# An antibody Fv against UPF0102 protein LBMAG16_07290

A glutamate on a β-strand, met by arginines from both antibody chains, marks this site on the Actinomycetota protein LBMAG16_07290. Loops and an arginine-bearing helical surface lie around it. All structures and binding outcomes here are computed, and none has been measured in an assay.

Target sequence, possibly one domain of the protein: MARARWAEDLVAKFYEQSGYEIVARNWHCREGELDIVATFSSDAALTIVVIEVKARATTNFGSPFEAVTLAKQKKLRIATRKFLVVNPEVHGEIRFDVVAVLGTQLEVLENAF

Starting Fv: VH: DVQLQESGPSLVKPSQTLSLTCSVTGDSIFLFNSSWIRKFPGNRLEYMGYVDYKGISVYNPSLKSRISITRDTSKNQYYLDLNSVTTEDTATYYCANLRQAYWGQGTLVTVSA VL: DIVLTQSPATLSVTPGNSVSLSCRASQSVSRRLHWYQQKSHESPRLLIKFASTLESGIPSRFSGSGSGTDFTLSINSVETEDFGMYFCQQDYGSHRTFGGGTKLEIK

Predicted structure:
């Protein structure tokens, strides 16, 4: 629990420093949970990024991307749909990122699924 | 598995409207970028535009006066209408989900008198 | 429009050798440059996303590098299945564009 919150804090800070605005964290509905929701705008495009944070328990920092299971992907999509329904001011092209965290190291897979 | 399939006429006369349908199975189109791309003879690709989850469309400026991309989430379909076609619109038309890297198989449309 | 210029237009290579394909943008696209492969009679296939991230299921002999305006797709030890067209694509602007393509063919 405490390590998971630390990992999410680190990831949120990383995205903010990368020019994203964090618009929700630990958003929950009946069907699932969204770890971090962020937005990014350039002078030409708007993006909504749903960020799944995976804390790793080992020092073997291999591929950051054990696949998010198909079942988990479906839950994340349902939760995202519900988030967007209740937050109509949030808009943009939707992207799902997965971030693996080991200690203070991050490995980011943009557009993971 | 997510699958995209183009359907529509293979032959259209000059000055008519080219209308294509993308039918999607395996997941809802609600959250995803719903794009049309075409490949001309000579292998040049052109991004035509997309419709987002709010039903807002963004178009290639060179096509803006004659293109419409729309969707029907209840049918899990999205559509391309290209008005006032000429022989220069002869191409293979693809529907695509850019963020998930899914493409239809493509449909050749010939514009000829 | 953001113009993507690919060079060379055609690249002839003997299988087993390595090649690099160039894509230059008319203005910075940051890391928002993606590489596609298209073989005859097939739909485009995503290889590299965000300049350097290998798409799942793509062989590790493919790699991408660059940012801003200059980007490179590298293929180490080209295999016969790699021949075909290669396109770069940017989504930095609201209007997305493709490069003109590089044809990779057997020497």
């Amino acid at each position: 629990m405490a390590r998971a919150r630390w990992a999410e804090d680190l990831v949120a800070k990383f995205y903010e420093q990368s020019g994203y605005e964090i618009v929700a964290r630990n958003w929950h509905c009946r069907e699932g949970e969204l770890d971090i929701v962020a937005t990014f705008s350039s002078d030409a495009a708007l993006t909504i990024v749903v960020i799944e944070v995976k804390a790793r328990a080992t020092t073997n920092f291999g591929s950051p991307f054990e696949a998010v299971t198909l079942a988990k992907q479906k839950k994340l999509r349902i939760a995202t749909r519900k988030f967007l329904v209740v937050n109509p001011e949030v808009h943009g092209e939707i992207r799902f990122d997965v971030v693996a965290v080991l200690g203070t190291q991050l490995e980011v897979l943009e557009n993971a699924f | 598995d997510v699958q995209l399939q183009e359907s529509g006429p293979s032959l259209v006369k000059p000055s008519q409207t080219l209308s294509l349908t993308c039918s999607v199975t395996g997941d809802s189109i609600f959250l995803f970028n719903s794009s049309w791309i075409r490949k001309f003879p000579g292998n040049r690709l052109e991004y035509m535009g997309y419709v987002d989850y709010k039903g807002i469309s963004v178009y290639n400026p060179s096509l803006k006066s004659r293109i419409s991309i729309t969707r029907d989430t209840s049918k899990n379909q999205y559509y391309l209408d290209l008005n006032s076609v000429t022989t220069e619109d002869t191409a293979t038309y693809y529907c695509a989900n850019l963020r998930q890297a899914y493409w239809g198989q493509g449909t050749l449309v010939t514009v000829s008198a | 429009d953001i113009v993507l210029t690919q060079s060379p237009a055609t690249l002839s290579v003997t299988p087993g050798n390595s090649v690099s394909l160039s894509c230059r943008a008319s203005q910075s696209v940051s890391r928002r440059l993606h590489w596609y492969q298209q073989k005859s009679h097939e739909s485009p296939r995503l290889l590299i996303k965000f300049a350097s991230t290998l798409e799942s299921g793509i062989p590790s002999r493919f790699s991408g590098s660059g940012s801003g305006t200059d980007f490179t797709l590298s293929i180490n030890s080209v295999e016969t299945e790699d021949f075909g067209m290669y396109f770069c694509q940017q989504d930095y602007g609201s209007h997305r564009t493709f490069g003109g393509g590089t044809k990779l063919e057997i020497k």

Numbering runs sequentially along each chain, without an antibody scheme. Binder residues carry VH or VL, and unprefixed residues, such as that glutamate, E93, belong to the target. Each mutant is built on and compared with the baseline, the best design so far.

## 1. VH L31->G + VL Y92->W

This pair is predicted to make the Fv bind worse. In the baseline, VH L31 in CDR-H1 rests against R77, T80, R81 and I94, while VL Y92 in CDR-L3 touches S42 and makes a backbone hydrogen bond to it. Glycine removes a nonpolar side chain and tryptophan adds bulk. The mutant has no reliable pose, and either mutation could be responsible.

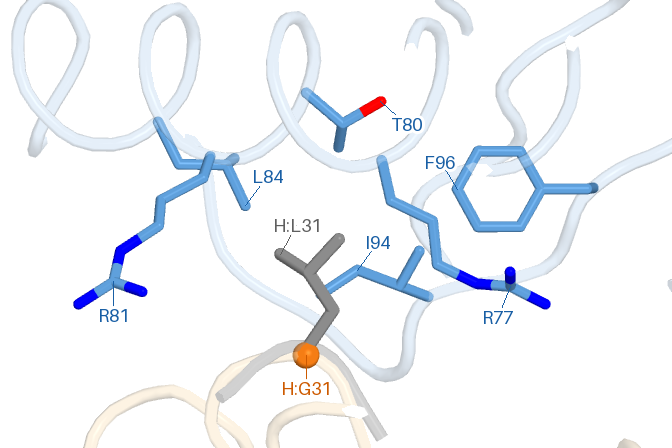
VH L31->G near target R77, T80, R81 and I94, with the mutant laid onto the baseline pose (old side chain gray, new orange, target blue). These views use one predicted model apiece and draw its polar contacts as dashes; a bond that most other predictions lack is treated as absent in the text.

## 2. VH K54->L

With VH K54->L, the modelled interaction loses strength. This CDR-H2 lysine hydrogen-bonds to the backbone of P88 and lies along H91. Leucine has no side-chain donor, a plausible cause, although the mutant cannot be placed with confidence.

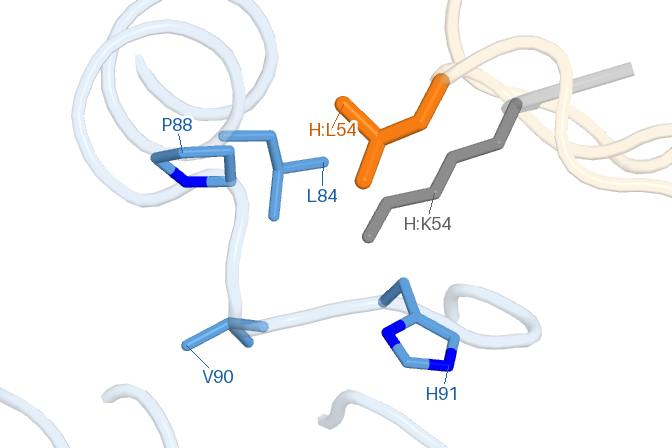
VH K54->L beside target P88, V90 and H91.

## 3. VH F30->H

VH F30->H is expected to leave the Fv less able to bind. The CDR-H1 phenylalanine leans on R81 in the helix. Histidine offers a smaller, more polar ring that may suit arginine less well, but no dependable pose emerges to show this.

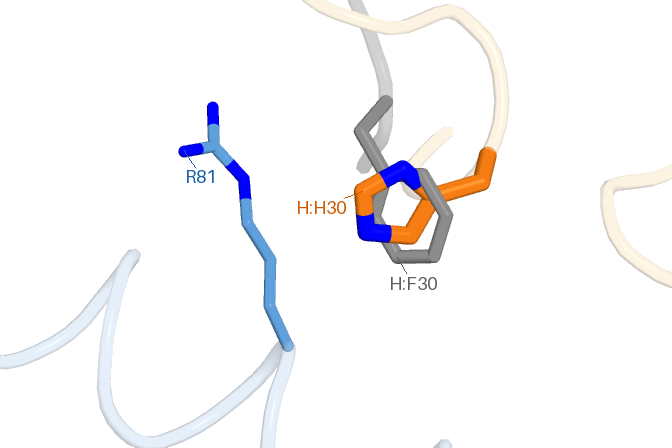
VH F30->H beside target R81.

## 4. VH Q100->F + VL F50->N

Together these mutations weaken predicted binding. VH Q100 in CDR-H3 only grazes R77 and F113, whereas VL F50 in CDR-L2 sits against E110 and N111. Losing that established aromatic contact may outweigh anything a new ring offers, but the mutant's placement is uncertain and the effects cannot be separated.

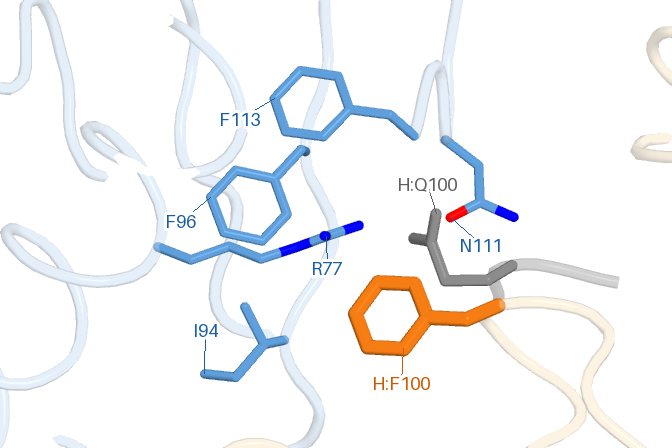
VH Q100->F near target R77 and F113.

## 5. VH F30->L + VH R99->N

The computed interaction of this double mutant falls below the baseline. VH F30 gives up its ring against R81. VH R99 in CDR-H3 lies against E93, forms a salt bridge with it and makes a backbone hydrogen bond to N111. Asparagine may be too short to cover the same surface, though the unresolved pose leaves the cause open.

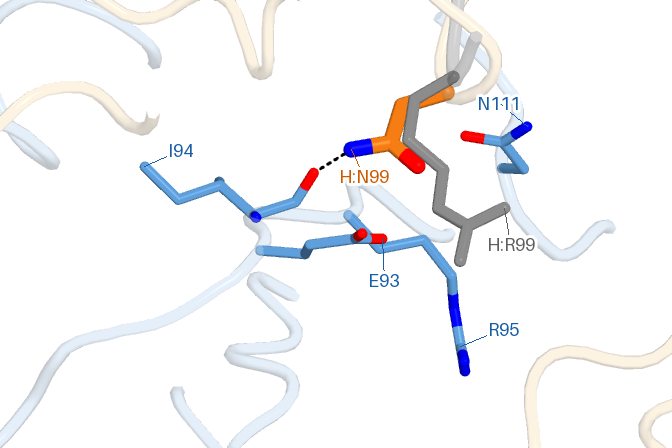
VH R99->N near target E93, R95 and N111.

## 6. VH N33->Y + VH R99->M

These mutations are predicted to leave the Fv better able to bind, and both enter the baseline. VH N33 in CDR-H1 touches and hydrogen-bonds to E93. Tyrosine covers G92 as well and bonds to the backbone of E93. VH M99 gives up the arginine's salt bridge, but fits against both E93 and N111 and keeps the backbone bond to N111.

Elsewhere, VH Q100 gains a hydrogen bond to R77 and VL R32 gains one to T47, while VL D91 comes close to the like-charged E93. Broader packing along the strand seems to repay the lost charge pair, but this mutant cannot divide the credit.

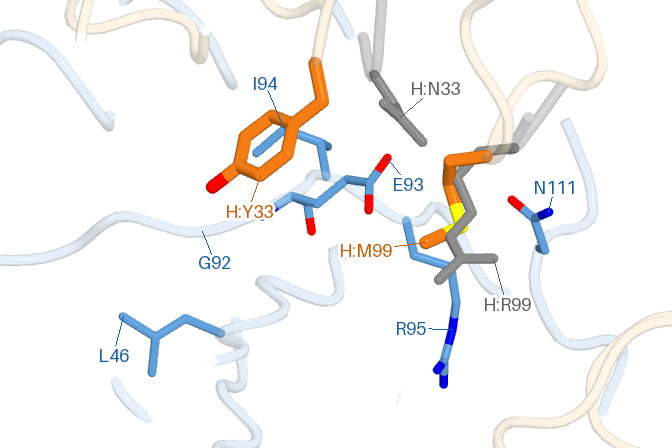
VH N33->Y + VH R99->M near target G92, E93 and N111.

## 7. VH M99->R

Restoring arginine makes predicted binding far worse. The methionine's fit against E93 and N111 gives way to a complex with no trustworthy pose. This isolates the position: with VH Y33 present, methionine is strongly preferred. Target R95 is nearby and VL R96 also pairs with E93, so another positive charge may crowd the region.

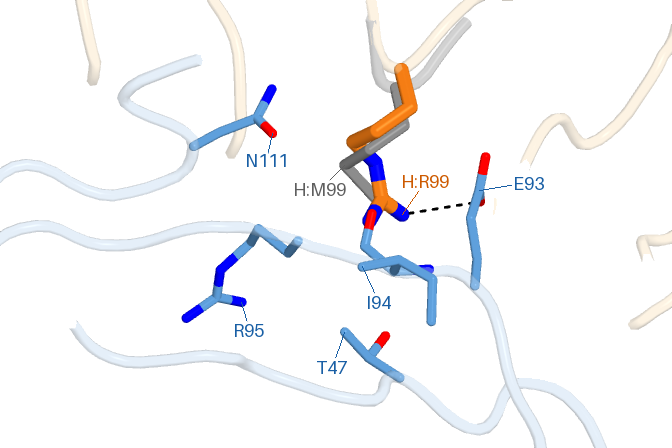
VH M99->R near target E93, R95 and N111.

## 8. VH F30->I + VL K49->I

The modelled interaction loses a great deal of strength with this pair. VH F30 lies on R81, and the framework residue VL K49 touches N111 and hydrogen-bonds to its backbone. Isoleucine supplies neither a flat ring nor a side-chain donor. With no convincing pose, neither loss can be singled out.

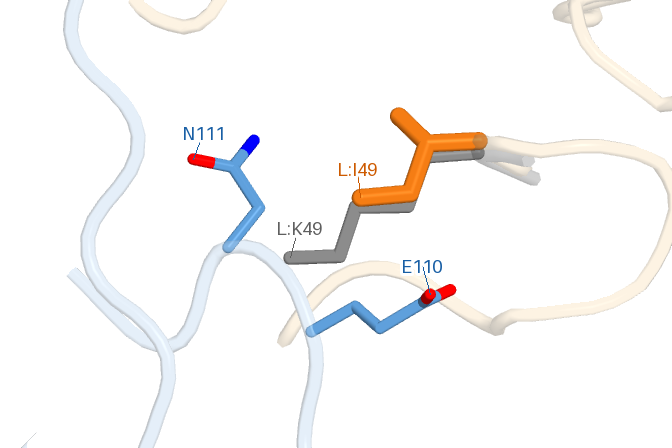
VL K49->I near target E110 and N111, with the mutant laid onto the baseline pose.

## 9. VL R31->N + VL G93->S

The Fv is expected to bind better with these mutations, and both are carried forward. In CDR-L1, VL N31 replaces the arginine's salt bridge to E110 with a hydrogen bond. In CDR-L3, VL G93 merely brushes A45, whereas serine touches D43 and hydrogen-bonds to it. Short polar side chains appear to suit these acidic loop residues, though neither mutation is tested alone.

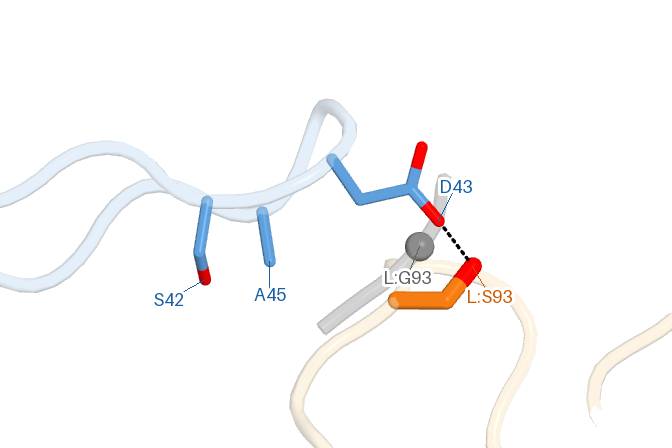
VL G93->S near target S42, D43 and A45.

## 10. VL Y92->T

VL Y92->T lowers predicted affinity. The tyrosine lies against S42 and D43 and makes a backbone hydrogen bond to S42. Threonine only skims this region, and neighbouring VL S93 loses both its packing and its bond to D43. The ring probably helps seat CDR-L3 against the target loop, so shrinking it costs contacts next door too.

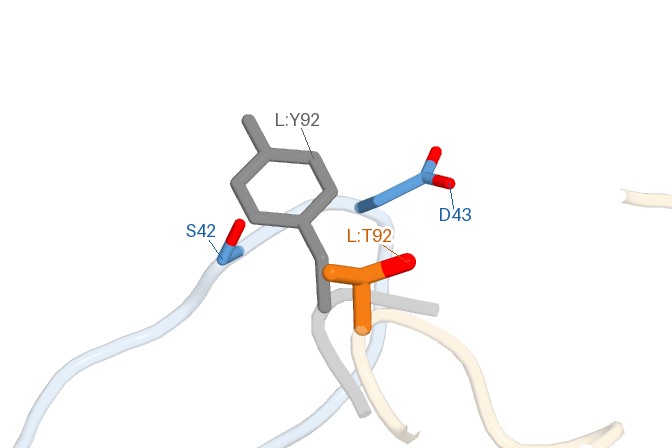
VL Y92->T beside target S42 and D43.

## 11. VH Y33->H + VH K54->F

This mutant's computed interaction is much weaker than the baseline's. Histidine may lack the reach that lets VH Y33 cover G92 and bond to the E93 backbone. Phenylalanine cannot reproduce the VH K54 side-chain bond to P88. Both explanations remain tentative, since the Fv finds no well-defined position.

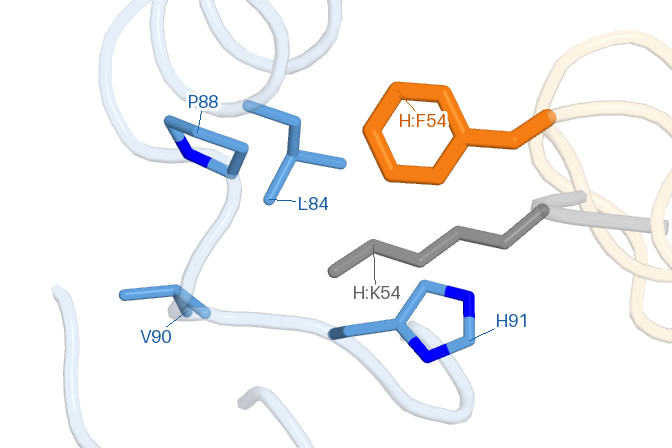
VH K54->F near target P88, V90 and H91.

## 12. VH F30->D

VH F30->D is predicted to improve the Fv's ability to bind, and it joins the baseline. Packing against R81 becomes a salt bridge, and the design gains even though VH Y53 loses contact with L84. Histidine fares worse here, as do leucine and isoleucine in double mutants. None of those carries a negative charge, which suggests that complementing R81 matters more than covering it.

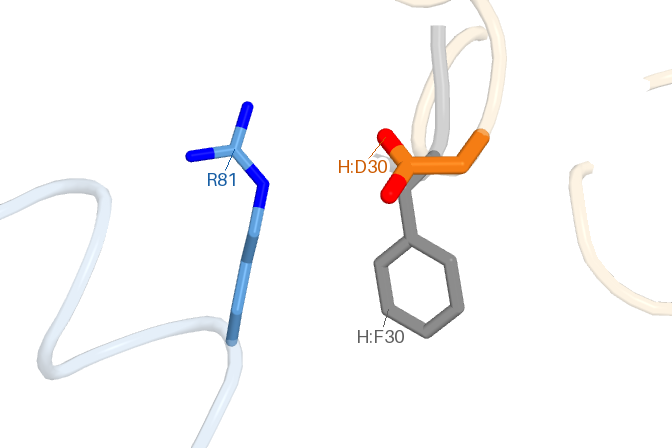
VH F30->D beside target R81.

## 13. VH K54->Y + VL S94->R

Predicted binding drops sharply with this pair. VH Y54 loses the lysine's contacts with P88 and H91 and only just reaches L84. VL S94 in CDR-L3 nestles against A44 and A45 and shares a backbone hydrogen bond with D43, but arginine holds no stable contact.

VH D52 and VH Y53 also lose their contacts with H91, and VL N31 loses its bond to E110. VH D27 gains a salt bridge to R77 and VH L31 gains packing on R77 and T80. The Fv seems to shift toward the helix at the expense of the loops.

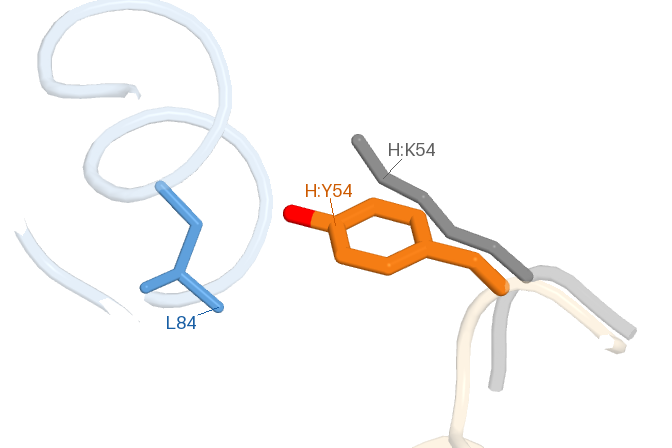
VH K54->Y near target L84, with the baseline binder laid onto the mutant pose.

## 14. VH K54->Y + VH A101->G

The modelled interaction weakens with these mutations. VH Y54 keeps contact with H91 but lacks the bond to P88. VH Y53 moves from H91 onto L84 and I94, and VH D52 again loses its bond to H91. VH position 101 in CDR-H3 makes no lasting target contact as either residue. Both VH Y54 mutants disturb the H91 contacts, hinting that lysine helps position CDR-H2.

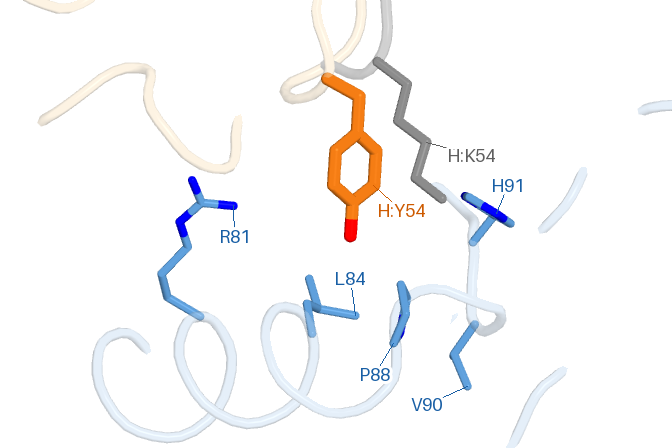
VH K54->Y near target L84, P88 and H91.

## 15. VH A101->G

On its own, VH A101->G is expected to leave the Fv less able to bind. Neither residue engages the target steadily, so contacts do not explain the loss, though glycine may loosen CDR-H3. The previous mutant's decline therefore cannot be assigned to VH Y54 alone.

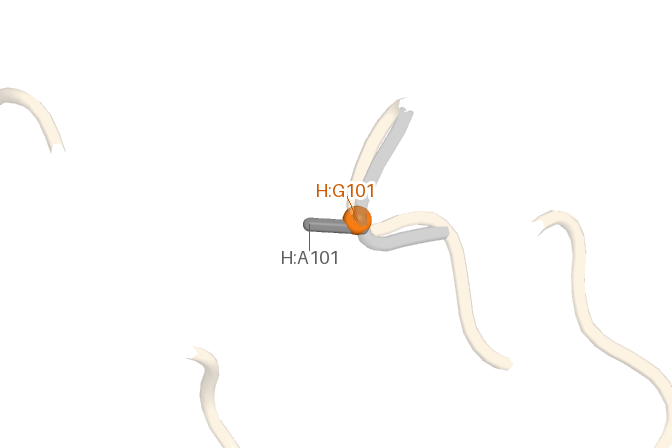
VH A101->G, with no target residue close enough to be drawn.

## The resulting design

The best design is mutant 12, carrying VH F30->D + VH N33->Y + VH R99->M + VL R31->N + VL G93->S. Its predicted binding is far better than that of the starting Fv, and its interface is modelled with moderate confidence.

Final Fv: VH: DVQLQESGPSLVKPSQTLSLTCSVTGDSIDLFYSSWIRKFPGNRLEYMGYVDYKGISVYNPSLKSRISITRDTSKNQYYLDLNSVTTEDTATYYCANLMQAYWGQGTLVTVSA VL: DIVLTQSPATLSVTPGNSVSLSCRASQSVSNRLHWYQQKSHESPRLLIKFASTLESGIPSRFSGSGSGTDFTLSINSVETEDFGMYFCQQDYSSHRTFGGGTKLEIK

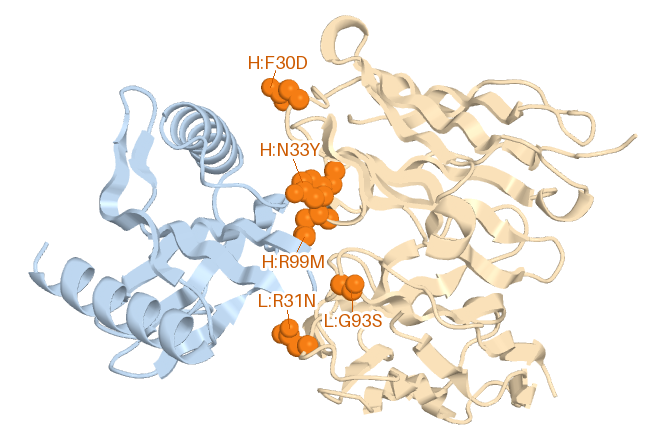
The whole final complex, with the target pale blue, the binder pale orange and side chains that differ from the start as orange spheres.

## What the predictions favor

Around E93, the predictions favor methionine over arginine at VH 99, alongside VH Y33, with VL R96 supplying the salt bridge. At the helix, they favor aspartate at VH 30 facing R81, next to the nonpolar VH L31. At the P88 to H91 loop, they favor VH K54 as a donor to the backbone, with VH D52 and VH Y53 engaging H91.

On the light chain, the favored arrangement sets the VL Y92 ring and the small serines VL S93 and VL S94 against S42 to A45. VL N31, VL K49 and VL F50 meet E110 and N111. Support for several of these choices, including VH Y33 and VH L31, comes only from contacts and double mutants.

The computed results argue against leucine or aromatic residues at VH 54, histidine at VH 30, threonine at VL 92 and glycine at VH 101. They also suggest caution about adding arginine simply because a target acid is near.